# A minibinder against an archaeal DUF4258 domain-containing protein

Target sequence: MIVKIDVTKCELEIKRHALLRALERHITPDQIEATIKSGRIERFGKNNFRFVKRYKDGTVVCVDRLEGNTIIIVTIETR

Starting minibinder: MAEELFRELKEVFERIEEADEENVQRLYREVYSLVGRIEREVRDEKYRKEVKYIYRFIKLMEEYDDGELYELLRALARRYFGLFVEFERQQ

In silico complex, binder last:
Amino acid sequence: MIVKIDVTKCELEIKRHALLRALERHITPDQIEATIKSGRIERFGKNNFRFVKRYKDGTVVCVDRLEGNTIIIVTIETR
Amino acid sequence: MAEELFRELKEVFERIEEADEENVQRLYREVYSLVGRIEREVRDEKYRKEVKYIYRFIKLMEEYDDGELYELLRALARRYFGLFVEFERQQ
Repeated sequence: MIVKIDVTKCELEIKRHALLRALERHITPDQIEATIKSGRIERFGKNNFRFVKRYKDGTVVCVDRLEGNTIIIVTIETR
Repeated sequence: MAEELFRELKEVFERIEEADEENVQRLYREVYSLVGRIEREVRDEKYRKEVKYIYRFIKLMEEYDDGELYELLRALARRYFGLFVEFERQQ
């Protein structure tokens, strides 16, 4: 059974490290938003998820954890 | 015209990069104000899009303490300094 996360019903927190990585990797705010709203969800633990979305020049990965009703973006990477 | 505002913002970013820190919250508010004004005045879609990205990043920095905020402002300045160089060349 795949558990779906309804992003529209959660609050969002982006950690400092995630913002630093986005700036270093030239990831735009539009890409962050789109990846969270429409990216594929990969689960890798009880409360740990990734939002993954492919773009023309690379794949953006938002690495996150769910705490209550808050999605915490811990880091942002490219593949 | 937005040319003067871009020059002012570049100078603020240079102060941040030179580690000539005074008041981080004042620097943040100055960047926020300048970017907002540039966003309203710039017509060239290339630069307008980049300025919108800077503005969105600066808004995401609102809740950080001074040490974290300064680190993020330096990262922002490093990421986008080339935009100001390119803008000056095209004037």

All structures and outcomes described here were predicted by computation, and none was measured in an experiment.

## Binder helices 3 and 4 and the loop between them

The first variant, M61L with E71Q, ranked level with the starting design, which remained the working design. On binder helix 4, E71 had formed a salt bridge with target R16 and rested against target L20, whereas Q71 made only a hydrogen bond to R16. Position 61, on helix 3, traded a glancing contact with target L23 for one with L19. A neutral polar partner for the arginine appeared acceptable here.

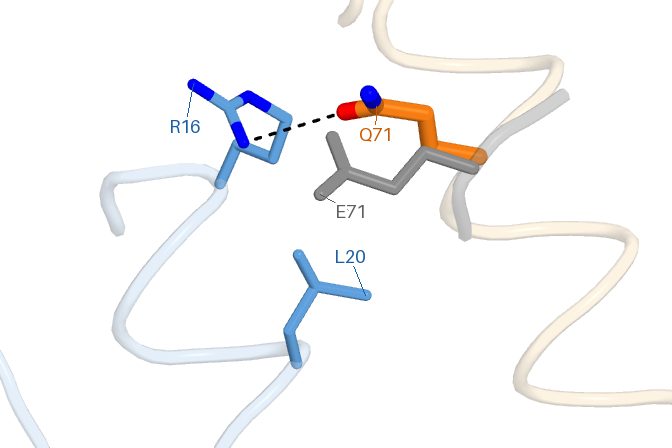
E71Q beside target R16 and L20, with the old side chain gray, the new one orange and target residues blue. Throughout, dashed lines are the polar contacts of just the one model drawn; the text follows the consensus of the predictions, so the two can differ.

With Y53H and Y64V, predicted affinity fell sharply. Y53 had covered target T28, P29 and D30, while Y64, in the loop, had hydrogen-bonded to the backbone of target I14 and R16. Neither new residue held a steady contact, the binder shifted, and E71 lost its salt bridge. Valine has no side-chain group for hydrogen bonding, which may have contributed.

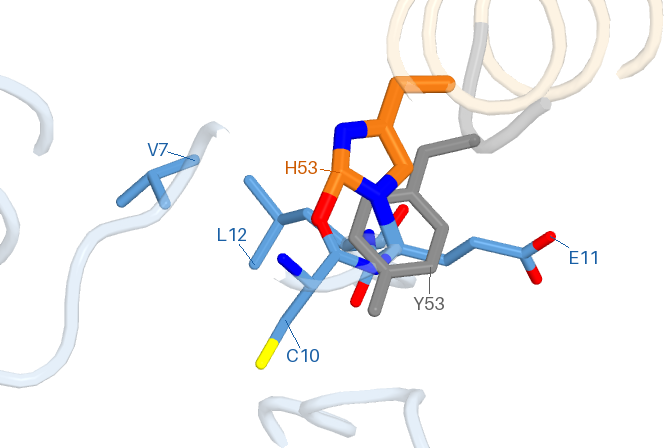
Y53H, with the old binder laid onto the new pose, shown with target V7, C10, E11 and L12.

R56N and R79L together were predicted to diminish binding greatly, and the binder could no longer be placed reliably. R56 had formed salt bridges with target D30 and E33, and R79 had lain against target L23 and H26. Short, neutral asparagine cannot pair with acids as arginine does, a plausible cause of the drop.

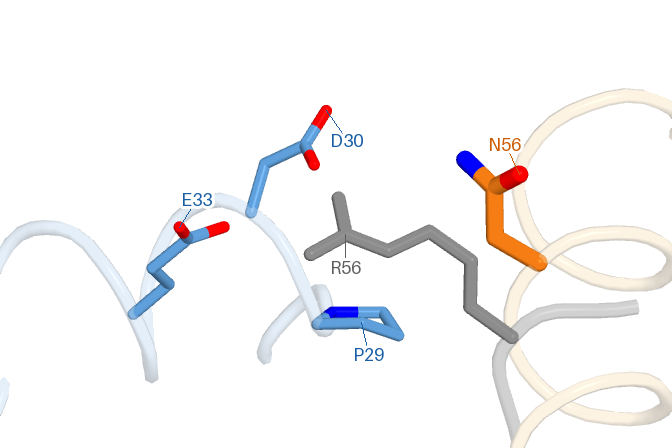
R56N with target P29, D30 and E33.

The variant carrying E71Y and A75S ranked far lower, again with an uncertain binding mode. It removed an acidic partner of target R16 and put a hydroxyl where A75 had met target L23. Either the bulky ring or the added polarity could have been responsible.

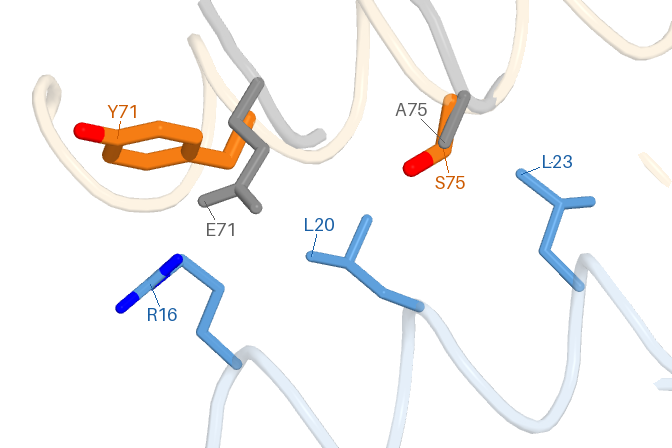
E71Y and A75S with target R16, L20 and L23.

Y53A with M61I improved the modelled interface, and this became the working design. A53 touched only target T28, and I61 merely grazed L19, but their neighbours gained contacts: binder K52 formed a salt bridge with target D30, F57 reached A22, and L60 met P29. Removing the tyrosine ring may have let helix 3 settle differently, though neither replacement was tested alone.

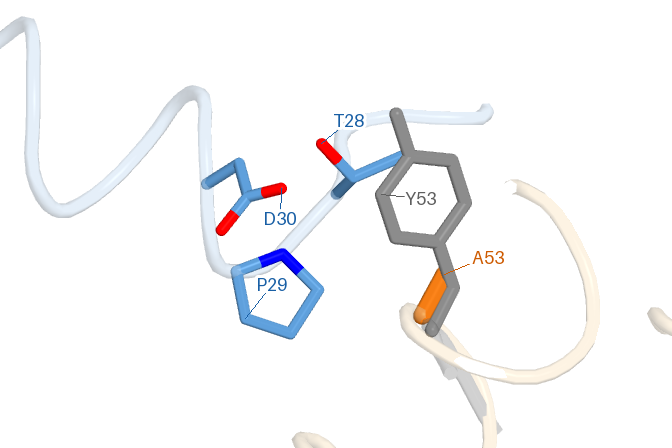
Y53A with target T28, P29 and D30.

## Around target R16 and the L19, L20 and L23 patch

Combining K52R and Y64Q left predicted affinity essentially unchanged, and neither was kept. R52 preserved the salt bridge to target D30. Q64 gave up the tyrosine's packing against target R16, but hydrogen-bonded to the backbone of both I14 and R16 and still touched L19. A long polar side chain could apparently stand in for the ring.

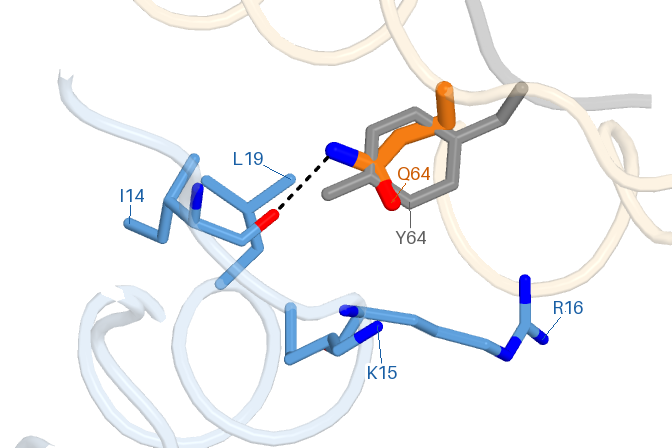
Y64Q with target I14, K15, R16 and L19.

A75V with L76Y was expected to reduce affinity severely. V75 pressed against target L20 and L23, which alanine had only brushed, while position 76 stayed in marginal contact with L23. Binder R79 also gained a hydrogen bond to target H26. These contacts do not explain the loss.

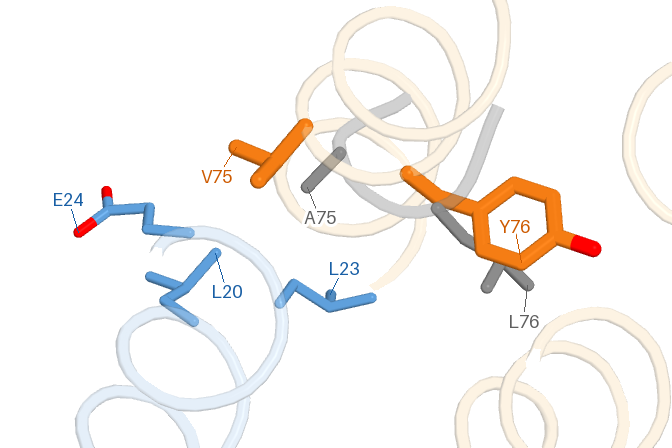
A75V and L76Y with target L20, L23 and E24.

Under L72E and Y80L, the modelled interface deteriorated badly, and no dependable pose emerged. L72 had sat against target R16 and L20, whereas Y80 had only skimmed L23 and T28. Placing a carboxylate among the target's leucines was probably costly, even with an arginine nearby.

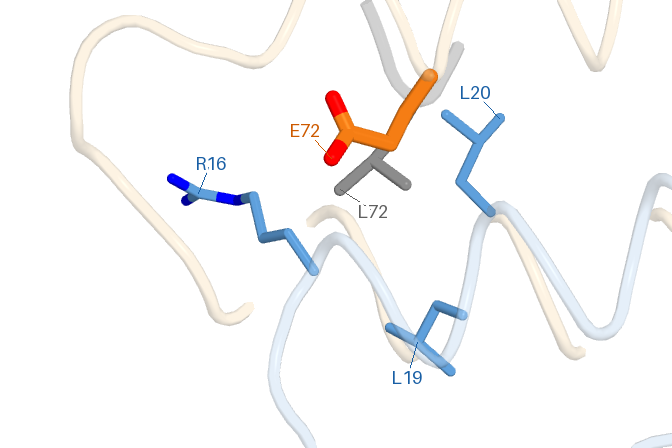
L72E with target R16, L19 and L20.

L72F with R79A ranked neither higher nor lower, so the working design stood. F72 left target R16 and spread across L19, L20 and L23. A79 still touched L23, and its backbone hydrogen-bonded to target H26. Binder Y64, however, lost its contacts with target I14 and L19. Position 72 seemed to accept a larger hydrophobic residue, with gains and losses perhaps cancelling.

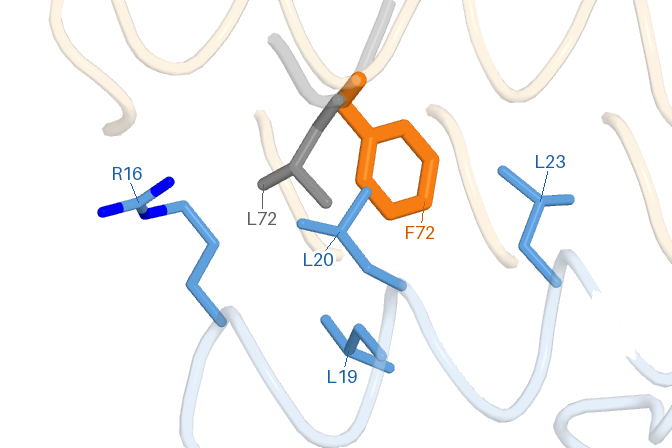
L72F with target R16, L19, L20 and L23.

Predicted affinity fell with Y64N and E71I. N64 kept the hydrogen bond to the target I14 backbone and the contact with L19, and I71 still lay against L20. Both positions lost hold of target R16, however, including the salt bridge from E71. Poorer engagement of that arginine was the likely cost.

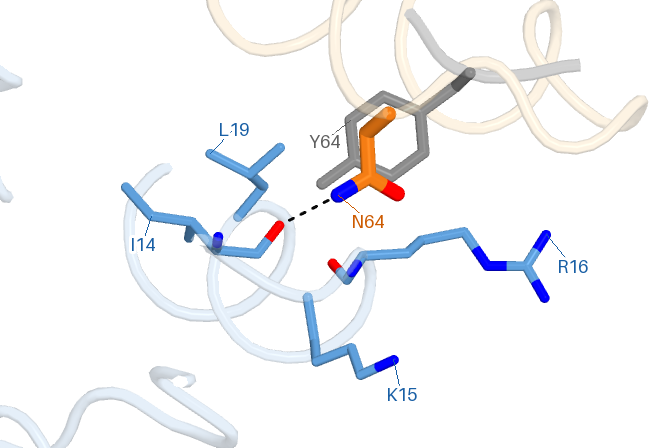
Y64N with target I14, K15, R16 and L19.

F57R and E71K were predicted to diminish binding drastically, leaving the binder's position unresolved. F57 had nestled among target L19, A22, L23, T28 and P29, a largely nonpolar site ill suited to a charge. K71, meanwhile, put a positive group where an acid had paired with target R16. Either could account for the result.

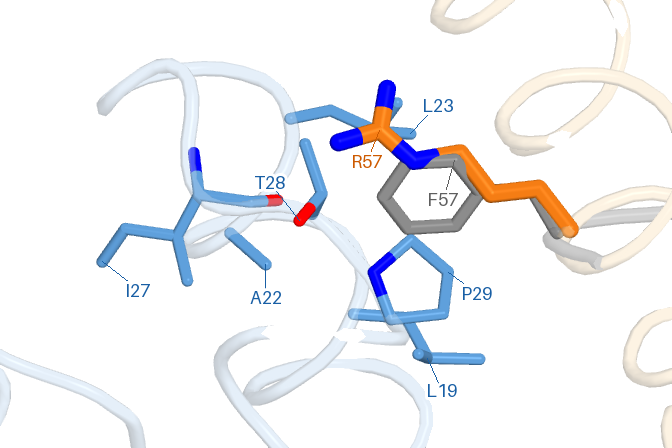
F57R, with the variant laid onto the earlier design's pose, shown with target L19, A22, L23, I27, T28 and P29.

The I61T and E71D variant ranked lower. T61 grazed target L19 much as isoleucine had. D71 kept the salt bridge to target R16 but no longer reached L20, and binder E68 lost its own salt bridge to R16. This suggested that side-chain length mattered alongside charge at 71, although the more polar residue at 61 may also have contributed.

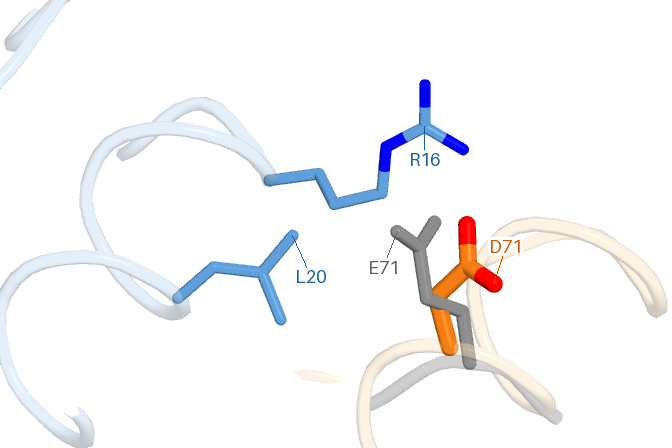
E71D with target R16 and L20.

## Target D30 and the edges of the interface

K52N with E68Y was expected to reduce affinity. Each replacement removed a salt bridge: N52 had no stable contact with target D30, and Y68 lay against target R16 without a complementary charge. Binder A53, F57 and L60 also lost their respective contacts with target T28, A22 and P29, consistent with a looser helix 3.

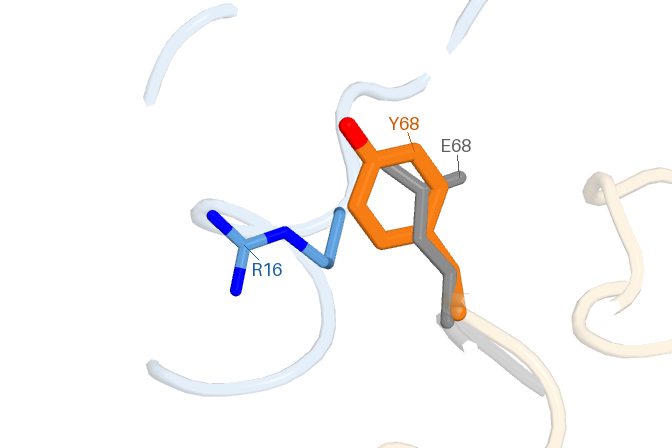
E68Y with target R16.

K52R and I58V were predicted to boost binding, and both were carried into the working design. R52 retained the salt bridge to target D30 and also packed against that residue, as its broad guanidinium group allows. Position 58 made no lasting target contact before or after. Since K52R had brought no net gain alongside Y64Q, the credit could not go to the arginine alone.

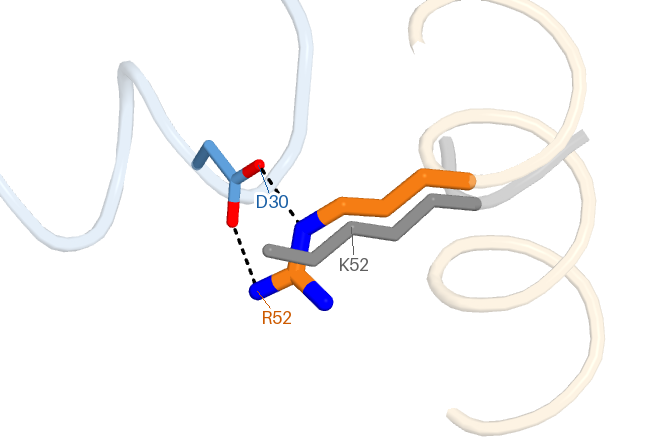
K52R with target D30.

L60M with D66I made no appreciable difference to the modelled interface and was set aside. Methionine, similarly hydrophobic, took over leucine's contacts with target L19 and P29, although binder F57 lost touch with target A22. Position 66 had no steady contact with the target in either form.

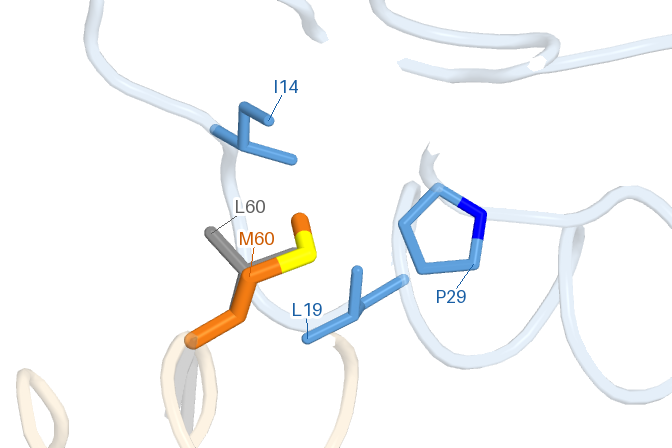
L60M with target I14, L19 and P29.

Predicted affinity fell steeply after R52Y and R56H. Y52 only brushed target D30, and H56 stayed against P29 but formed no salt bridge to D30 or E33. The target's acidic pair had lost both arginine partners, which neither tyrosine nor a mostly neutral histidine was likely to replace.

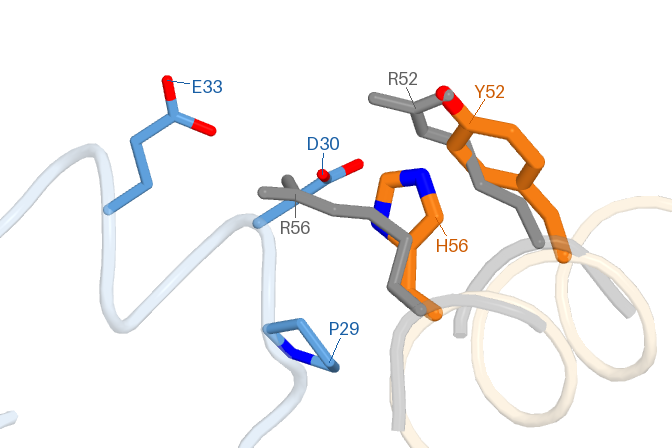
R56H and R52Y with target P29, D30 and E33.

A variant with E8Q and R79S ranked about the same as the working design and was not adopted. Position 8, on binder helix 1, made no steady target contact. S79 kept touching target L23 and hydrogen-bonded to the L23 backbone and to H26, without a net benefit. As with R79A, the arginine looked dispensable, which pointed toward R56N in the earlier R56N and R79L result.

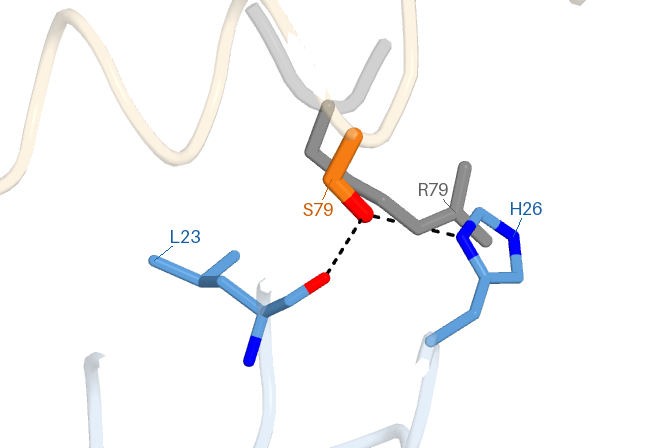
R79S with target L23 and H26.

E17Q with I54V was expected to leave affinity much as it was, and the working design was retained. Neither binder position, on helices 1 and 3 respectively, held a steady target contact before or after these conservative replacements.

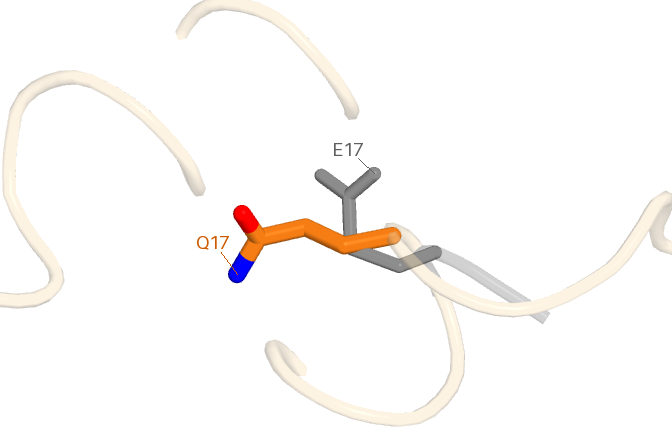
E17Q, with no target residue close enough to be drawn.

## The whole interface

The best design overall carried K52R, Y53A, I58V and M61I. It ranked far higher than the starting design, and its interface was predicted with confidence.

Final sequence: MAEELFRELKEVFERIEEADEENVQRLYREVYSLVGRIEREVRDEKYRKEVRAIYRFVKLIEEYDDGELYELLRALARRYFGLFVEFERQQ

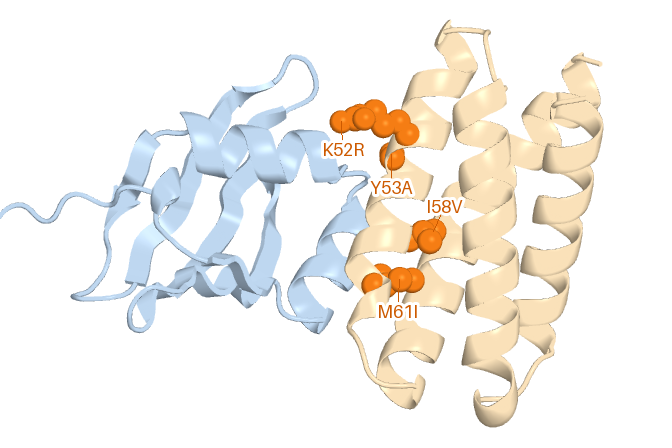
The final complex, with the target pale blue, the binder pale orange and side chains that differ from the start as orange spheres.

The predictions favored a hydrophobic centre flanked by complementary charges, although all replacements came in pairs and individual roles remain inferences. In the centre, binder F57, L60 and L72 covered target L19, L20, A22, L23 and P29. Methionine at 60 and phenylalanine at 72 were tolerated, whereas variants with a charge at 57 or 72 ranked far lower.

On one flank, target D30 and E33 favored long, positive side chains, best supplied by arginines at binder positions 52 and 56, with a small alanine at 53. On the other, target R16 favored glutamates at binder positions 68 and 71, with glutamine acceptable at 71. Binder position 64 suited tyrosine or glutamine, both able to reach the target backbone at I14 while touching L19. Position 79 accepted alanine or serine as well as arginine.

The predictions argued against removing the basic residues facing D30 and E33, placing a positive or hydrophobic residue at 71, or shortening 64 and 71. Alanine remained the safest choice at 75, since both variants that enlarged it ranked far lower.